A tyrosine just past the end of a β-strand marks this site on N-acetylglutamate synthase from Pseudomonadota. Beside it lies a sheet surface that mixes nonpolar and charged side chains, and the design set against it is an 85-residue minibinder. All structures and effects described here come from computational prediction, and none is confirmed by experiment.

Target sequence: MAVWTECEMATLFYSGEEASEHYRCTVKIDDERIIVEYEDGYGGTIQYLGENQRNGHFLLTSAQVKGRASLHRFPDSSILEGSWIEEGERGMWRIELAGEISCV

Starting binder sequence: QEIDEQEAYRFHQMFKDFSKLFDKLLELAKKYGRIKIIPTLMPGVIDENGNIVDEIIYRVYKIDKNGKETLVWKKRYNLDEYKNQ

Backbone model:
């Protein structure tokens, strides 16, 4: 399992009062799963849990925000990019992986 | 990663355009502040060569303080070029 604790997330909203927001997040990836965790602007913790599709693509969901999302990473990249749908909102997101730690 | 070389190439081409789109949309958000982004799926349109293709059009509007929307950018993508639509 690889863990990055200092990732930078940028979100784009297709509609709404803010066109973009930025979050610090934690990302965990292994052969089976991806986990993305971040705090929203209201003090809550949001978690997206996903399946590793093993082609650089990840499909994720979040129960807290009733979200569905995707992320894609090229083999030699520290960037994940994708889209999300959260109930009445849609948009895009980009995560730059940073702060990798050893699992042992 | 268990993707073969040809599949990886197709994913790279597909998400290269997605990455450029992300960069452009972020630029427009910084330039105009409040914006609205409308993606429209156009299945079965006739392109400039007479082929029937699926397209997606992104339109970006700036929104002023009174809520007036003005189109400031659009981009059309031919989804058949990626063979995954």
């Amino acid at each position: 399992m690889a863990v990055w604790t200092e990732c930078e997330m940028a979100t784009l909203f297709y509609s709404g009062e803010e066109a973009s927001e930025h979050y610090r997040c934690t990302v965990k990836i292994d052969d089976e799963r991806i986990i993305v965790e971040y705090e929203d602007g209201y003090g809550g913790t949001i978690q997206y849990l996903g399946e590793n599709q093993r082609n650089g693509h990840f499909l994720l969901t979040s129960a807290q925000v009733k979200g569905r999302a995707s992320l894609h990473r090229f083999p030699d990249s520290s960037i994940l990019e994708g889209s999300w749908i959260e109930e009445g909102e849609r948009g895009m997101w980009r995560i730059e992986l940073a702060g990798e730690i050893s699992c042992v | 990663q268990e993707i073969d070389e040809q599949e990886a190439y197709r994913f790279h081409q597909m998400f290269k355009d997605f990455s450029k789109l992300f960069d452009k949309l972020l630029e427009l958000a910084k330039k105009y502040g409040r914006i609205k982004i409308i993606p429209t799926l156009m299945p079965g349109v006739i392109d400039e060569n007479g082929n029937i293709v699926d397209e997606i059009i992104y339109r970006v509007y700036k929104i002023d303080k009174n809520g007036k929307e003005t189109l400031v950018w659009k981009k059309r993508y031919n989804l058949d070029e990626y063979k995954n639509q």

In the starting model, the binder's second helix lays Phe18, Leu21, Phe22, Leu25 and Leu26 across a patch centred on target Leu12 and Met92. Binder Ser19 hydrogen bonds to target Glu81 and Arg94, and binder Asp23 forms a salt bridge with the same arginine. The binder's first strand runs alongside target Tyr14, while its N-terminal region reaches target Arg54, Asn55 and Phe74. All replacements are in the binder, and each candidate is made from and compared with the running best, initially the starting design.

Candidate p.Phe22His/p.Pro39Val leaves predicted binding about the same. In the second helix, Phe22 rests against target Ala10, Leu12, Met92, Trp93 and Arg94. Histidine keeps all of these except Ala10 and hydrogen bonds to target Glu81, while binder Ser19 loses its own bond to that glutamate. Valine, in the first strand, meets target Tyr14 as proline does, and the binder's N-terminal region gains contacts with target Glu51, Gln53 and Asn55. Another flat ring seems tolerable at position 22, although gains and losses may cancel. Neither replacement is kept.

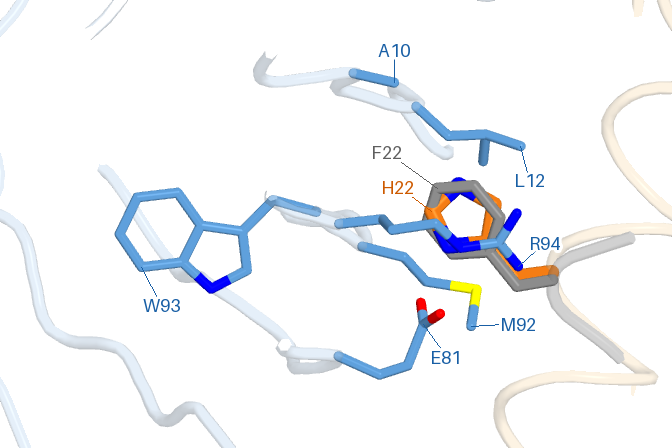
Replacement p.Phe22His is shown with the old side chain in gray, the new one in orange, and target Ala10, Leu12, Glu81, Met92, Trp93 and Arg94 in blue. Only one of the repeated predictions is pictured each time, with dashes for its possible hydrogen bonds; the text goes by what most predictions agree on, which may be fewer bonds.

With p.Ile3Asn/p.Ile37Asn, predicted affinity falls. Beforehand, loop residue Ile3 touches target Asn55, and strand residue Ile37 both lies against target Tyr14 and shares a main-chain hydrogen bond with it. The candidate cannot be placed reliably on the target, so its contacts are unknown. A polar amide may cover the tyrosine poorly, but the effects of the two replacements cannot be separated.

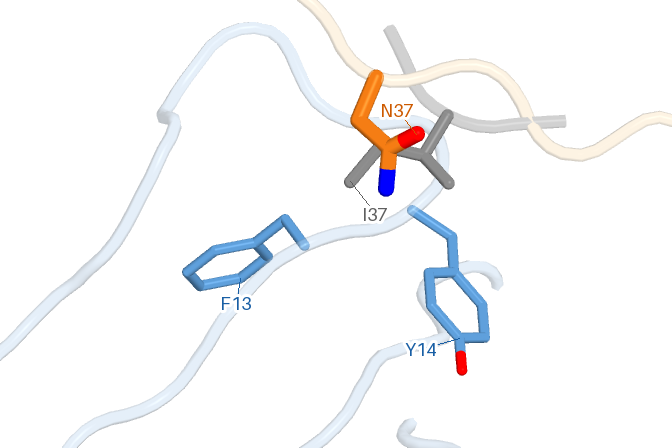
Replacement p.Ile37Asn is shown beside target Phe13 and Tyr14.

For p.Leu26Val/p.Ile37Glu, computed binding goes down sharply. Leu26, in the second helix, originally reaches target Leu12, and Ile37 adjoins target Tyr14; no dependable arrangement emerges after the change. Valine is shorter and less suited to a helix, while glutamate brings charge to a nonpolar contact. Either could contribute, and both are discarded.

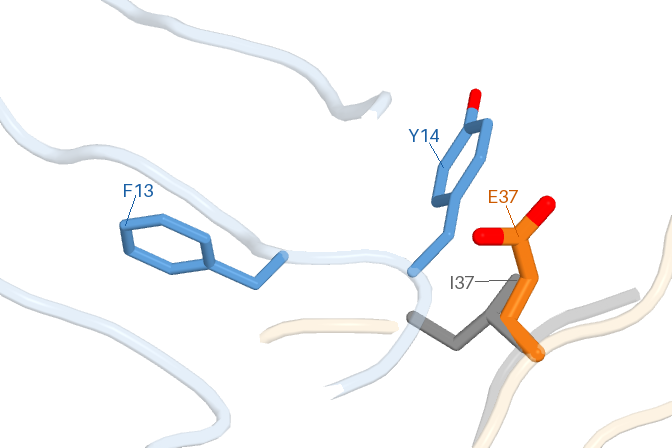
Replacement p.Ile37Glu is overlaid on the earlier design's pose, with target Phe13 and Tyr14.

Replacement p.Lys16Arg makes no appreciable difference to predicted affinity. Lysine, at the start of the second helix, only grazes target Phe74, whereas arginine settles against it. A flat guanidinium group can suit an aromatic ring, but the closer contact brings no evident benefit and lysine stays.

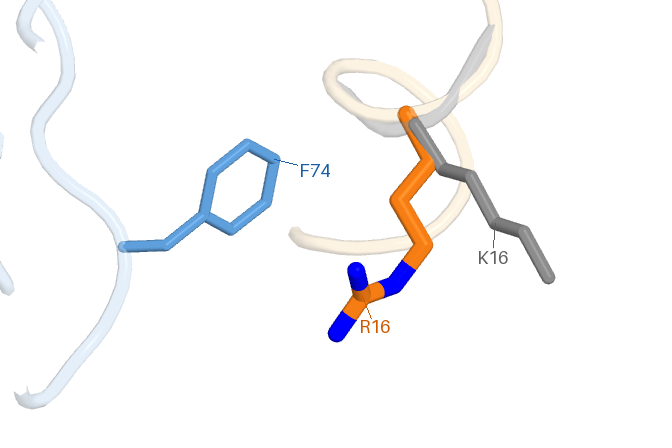
Replacement p.Lys16Arg is shown next to target Phe74.

The pair p.Glu7Tyr/p.Phe22Pro makes the modelled interaction much weaker. Glu7, in the first helix, has no persistent target contact, whereas Phe22 sits amid the patch around target Leu12 and Met92. The resulting complex is too uncertain to interpret. Proline is the likelier cause, since it removes the aromatic ring and lacks the backbone NH that a helix uses, though it is not tested alone.

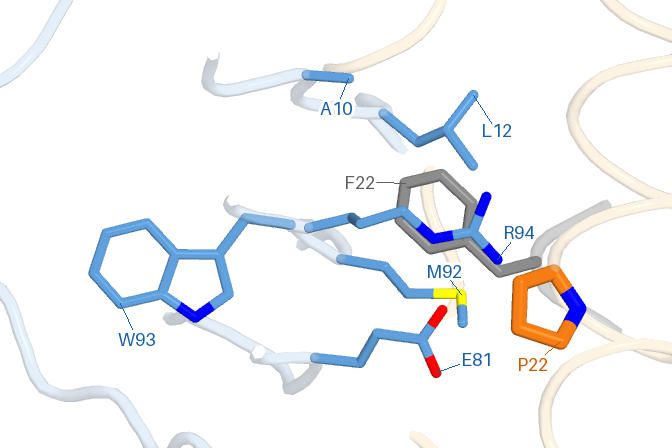
Replacement p.Phe22Pro is overlaid on the earlier design's pose, among target Leu12, Met92, Trp93 and Arg94.

After p.Glu2Arg, predicted binding is essentially unchanged. Both side chains in this N-terminal loop lie against target Arg54, and arginine puts like charges close together. Binder Ala8 also gains a contact with target Asn55. The charge reversal might be expected to hurt, so its lack of effect suggests that this loop position contributes little.

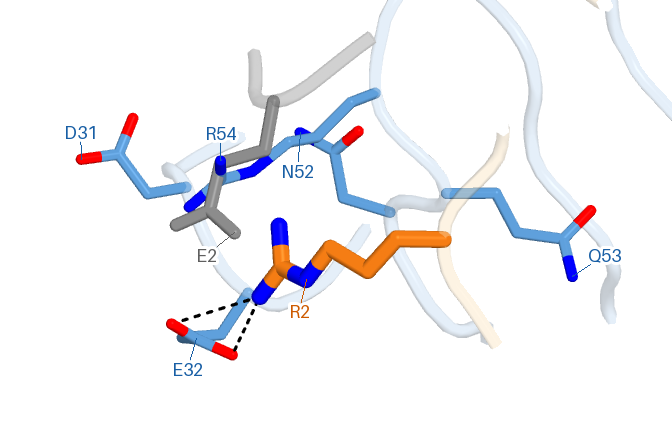
Replacement p.Glu2Arg is shown near target Asp31, Glu32, Asn52, Gln53 and Arg54, with the old binder overlaid on the new pose.

With p.Met14Gly, predicted affinity rises, and the candidate becomes the running best. Neither methionine nor glycine holds a lasting contact with the target, so direct contacts do not explain the gain. Position 14 lies in the loop between the first two helices, where glycine's wider range of backbone angles may allow a more comfortable turn. Subsequent candidates carry Gly14.

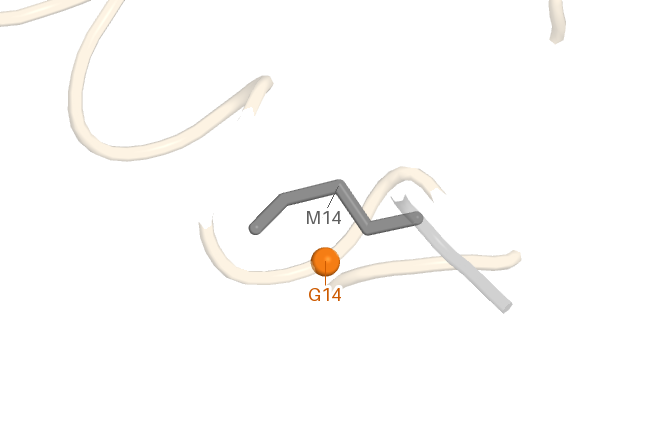
Replacement p.Met14Gly is shown with no target residue near enough to draw.

For p.Phe22Ala/p.Ala29Val, predicted affinity decreases greatly. Both positions are in the second helix, where Phe22 covers the central patch and Ala29 only brushes target Leu12 and Ala19. The prediction gives no trustworthy placement for the candidate. A methyl group would leave most of the ring's space empty, a plausible cause of the loss, although the bulkier valine may also interfere.

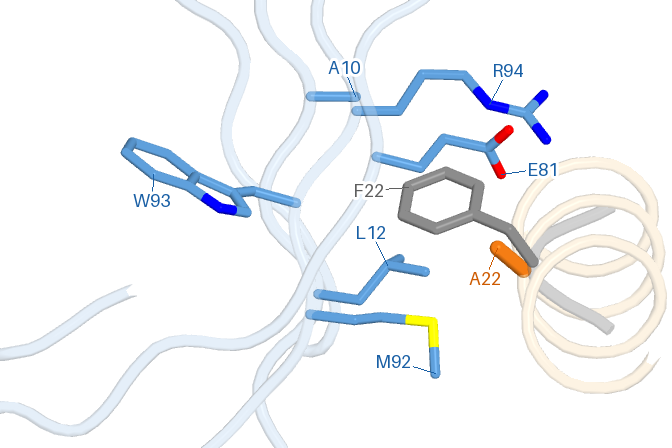
Replacement p.Phe22Ala is shown with target Ala10, Leu12, Glu81, Met92, Trp93 and Arg94.

Repeated on the Gly14 background, p.Lys16Arg leaves computed binding level. Arginine again turns a marginal touch on target Phe74 into a fuller contact, and again it is not retained. The agreement between backgrounds suggests that there is little to gain from this contact alone.

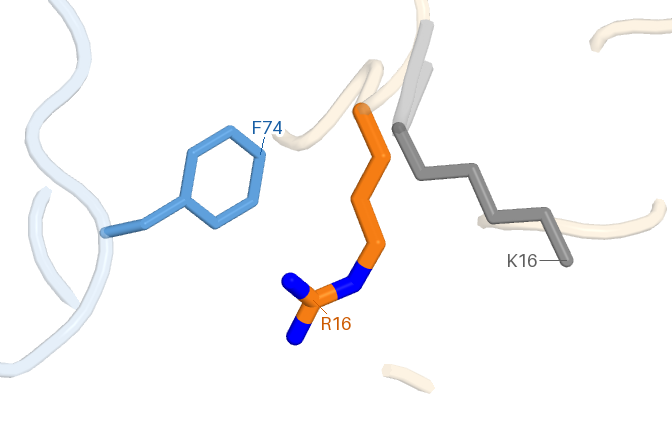
Replacement p.Lys16Arg is shown against target Phe74.

Candidate p.Lys36Gly has reduced predicted binding. Lysine, in the first strand, lightly touches target Tyr14, Ser15 and Gly16, and glycine keeps only a faint contact with Tyr14. Since little contact is lost, the cause may lie in the backbone: glycine is a poor strand former and could loosen the segment that presents binder Ile37.

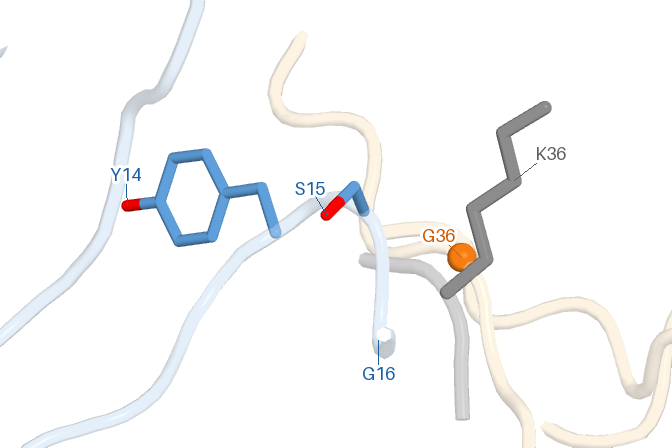
Replacement p.Lys36Gly is shown alongside target Tyr14, Ser15 and Gly16.

With p.Phe15Tyr, the modelled interaction is about as strong as before. Loop residue Phe15 contacts target His57, His72 and Phe74 in the starting design, but in the running best it merely skims Phe74. Tyrosine lies against both His72 and Phe74. The added aromatic contact yields no clear advantage and is not carried forward.

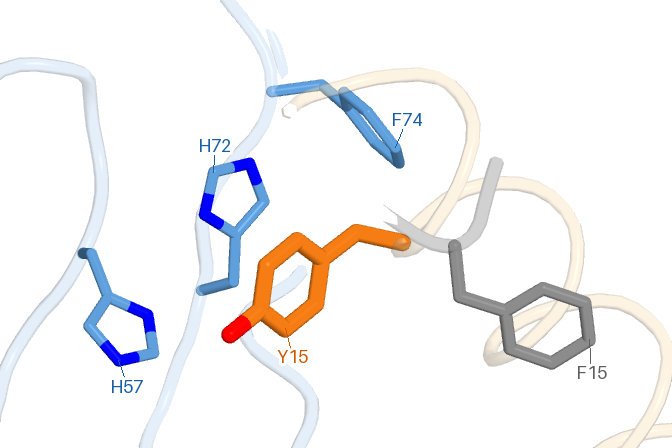
Replacement p.Phe15Tyr is shown near target His57, His72 and Phe74.

Replacement p.Glu2Ser has no notable effect on predicted binding. In the running best, Glu2 no longer has a stable partner on the target, and serine finds none either. The result fits an exposed loop position where size and charge matter little.

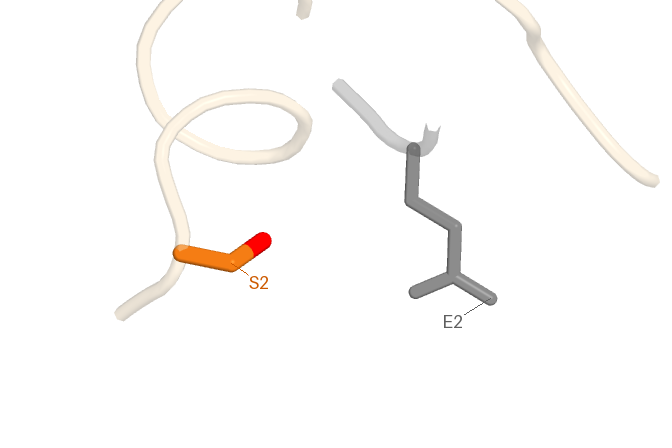
Replacement p.Glu2Ser is shown with the old binder overlaid on the new pose and no target residue close enough to draw.

When p.Leu25Tyr/p.Pro39Tyr is introduced, predicted affinity falls steeply. Helix position 25 still contacts target Leu12 and Met92, and strand position 39 still contacts target Tyr14, so the contact partners do not account for the loss. One or both tyrosines may be too bulky for a close fit. Keeping the same neighbours does not guarantee fitting them equally well.

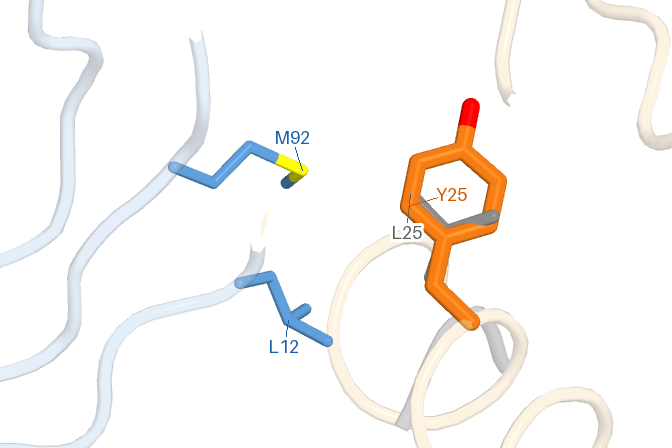
Replacement p.Leu25Tyr is shown facing target Leu12 and Met92.

For p.Glu2His, computed binding holds steady. Histidine reaches target Arg90, whereas glutamate has no regular contact, but the running best stays as it is. Arginine, serine and histidine all make little difference here, which points to a permissive position.

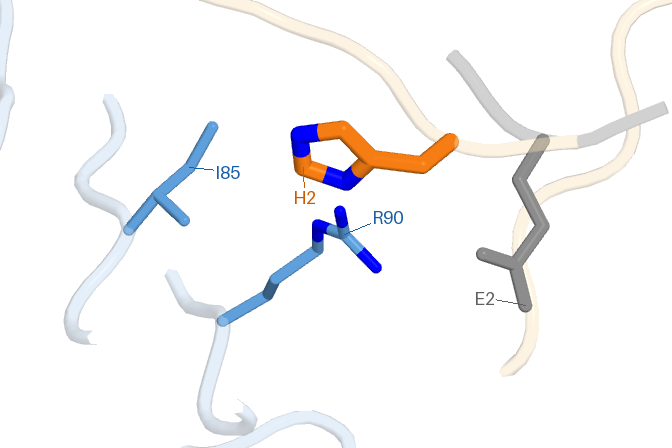
Replacement p.Glu2His is shown near target Ile85 and Arg90.

The single replacement p.Phe22Gln makes the modelled interaction weaker. Glutamine retains contact with target Met92 and Arg94 but gives up Ala10, Leu12 and Trp93. This candidate isolates position 22 and suggests that a flexible polar chain covers the patch less well than a flat ring. That reading also fits the earlier tolerance of histidine and the losses in the pairs containing alanine or proline.

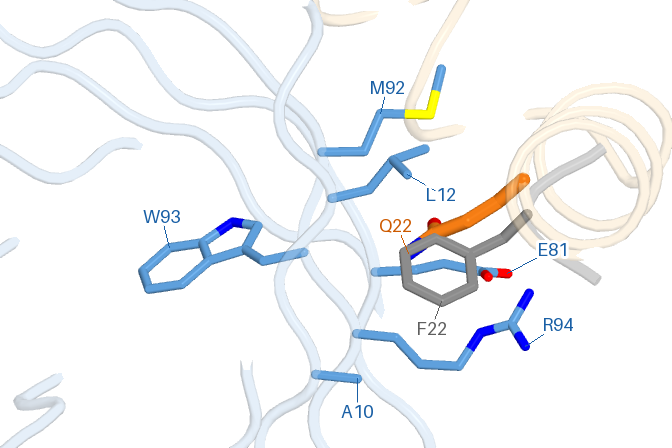
Replacement p.Phe22Gln is shown among target Ala10, Leu12, Glu81, Met92, Trp93 and Arg94.

With p.Ile37Leu, predicted binding is greatly reduced. Leucine still touches target Tyr14, but the main-chain hydrogen bond to that residue disappears and the binder shifts on the target. The side chains are isomers, so nonpolar bulk alone appears insufficient. Isoleucine's β-branch probably helps hold the extended backbone needed for pairing, a feature that the asparagine and glutamate tried here also lack.

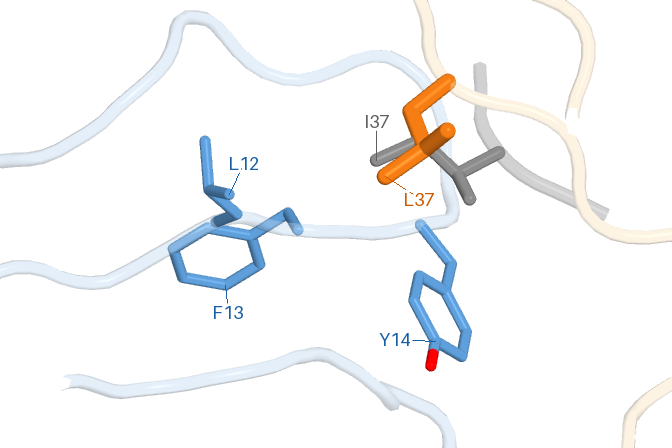
Replacement p.Ile37Leu is shown beside target Leu12, Phe13 and Tyr14.

Candidate p.Ala8Leu roughly matches the running best in predicted affinity. Alanine, in the first helix, just reaches target Ser83, while the longer leucine rests on target Tyr14. Extra nonpolar contact with the tyrosine from this helix seems to add little, and alanine remains.

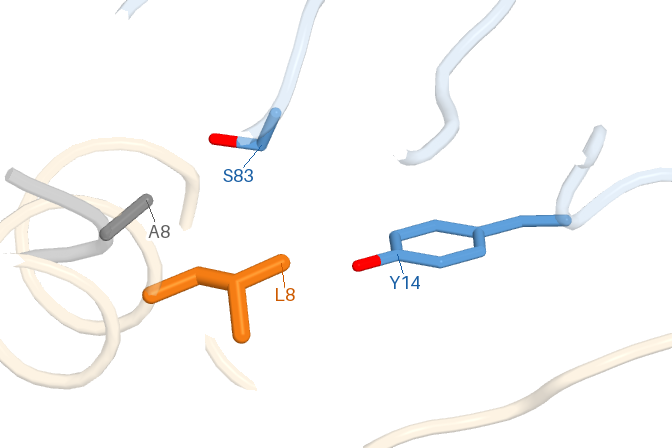
Replacement p.Ala8Leu is shown with target Tyr14 and Ser83.

After p.Lys36Glu, computed binding is much the same, and lysine is retained. Glutamate lies against target Ser15, in place of lysine's glancing contacts with Tyr14, Ser15 and Gly16. Because reversing the charge is tolerated and glycine is not, this position probably needs a side chain that supports the strand more than it needs a particular charge.

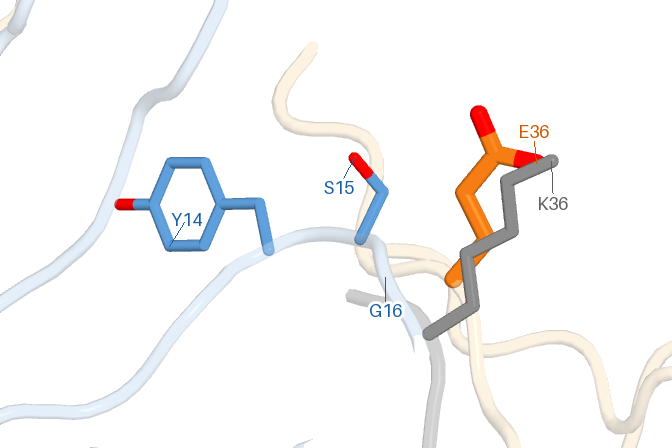
Replacement p.Lys36Glu is shown next to target Tyr14, Ser15 and Gly16.

For p.Phe15Ser/p.Leu26Trp, predicted affinity increases, and both replacements are kept. Serine, like the phenylalanine before it, hardly reaches target Phe74. Leu26 contacts only target Glu21 in the preceding running best, whereas tryptophan spans Ala10, Leu12, Ala19 and Glu21, and binder Phe22 relinquishes Ala10. Elsewhere, binder Lys16 closes on target Phe74, binder Arg34 hydrogen bonds to the backbone of target Gly16, and binder Tyr58 meets target Met92. The broad indole ring plausibly extends coverage of the nonpolar patch, but serine may also alter the loop, and neither replacement is tested alone.

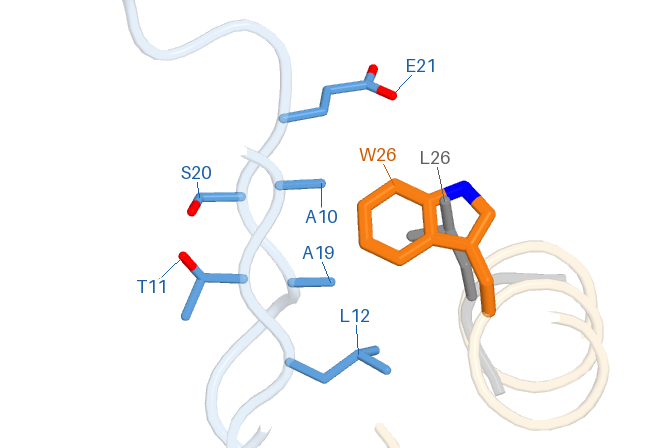
Replacement p.Leu26Trp is shown with target Ala10, Thr11, Leu12, Ala19, Ser20 and Glu21.

The best design overall is p.Met14Gly/p.Phe15Ser/p.Leu26Trp. Its predicted binding is greatly improved over the start, and its interface is modelled with confidence.

Final binder sequence: QEIDEQEAYRFHQGSKDFSKLFDKLWELAKKYGRIKIIPTLMPGVIDENGNIVDEIIYRVYKIDKNGKETLVWKKRYNLDEYKNQ

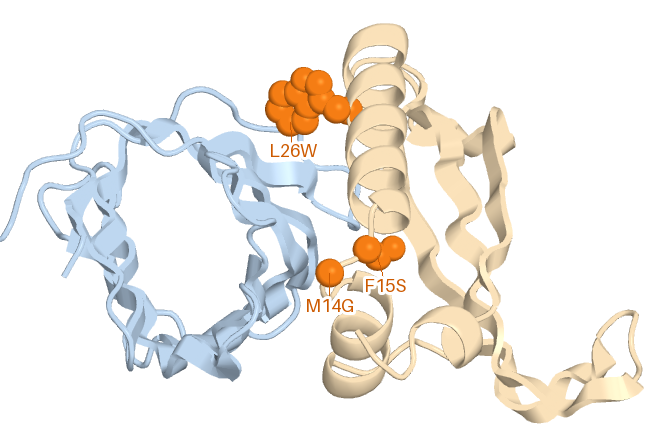
The whole final complex is shown with the target in pale blue, the binder in pale orange, and the side chains that differ from the start as orange spheres.

The predictions favor a binder that covers target Leu12 and Met92 with one face of a helix and pairs a strand with the loop from target Tyr14 to Gly16. On the helix, they favor a flat ring at binder position 22, flanked by Phe18, Leu21 and Leu25, with tryptophan at 26 in the company of serine at 15. Binder Ser19 and Asp23 supply polar partners for target Glu81 and Arg94, although their roles, like those of Phe18 and Leu21, rest on modelled contacts alone. On the strand, the favored arrangement has β-branched isoleucine at 37, bonded through its backbone to target Tyr14, with Ile35 similarly bonded to target Gly16 and a compact residue at 39. Glycine is favored at binder loop position 14, while added contacts from positions 2, 8, 15 and 16 bring little on their own.

The predictions disfavor glutamine at binder position 22, glycine at 36 and even the conservative leucine at 37. On the less direct evidence of paired replacements, they also argue against alanine or proline at 22, polar side chains at 37, and tyrosines at 25 and 39 together.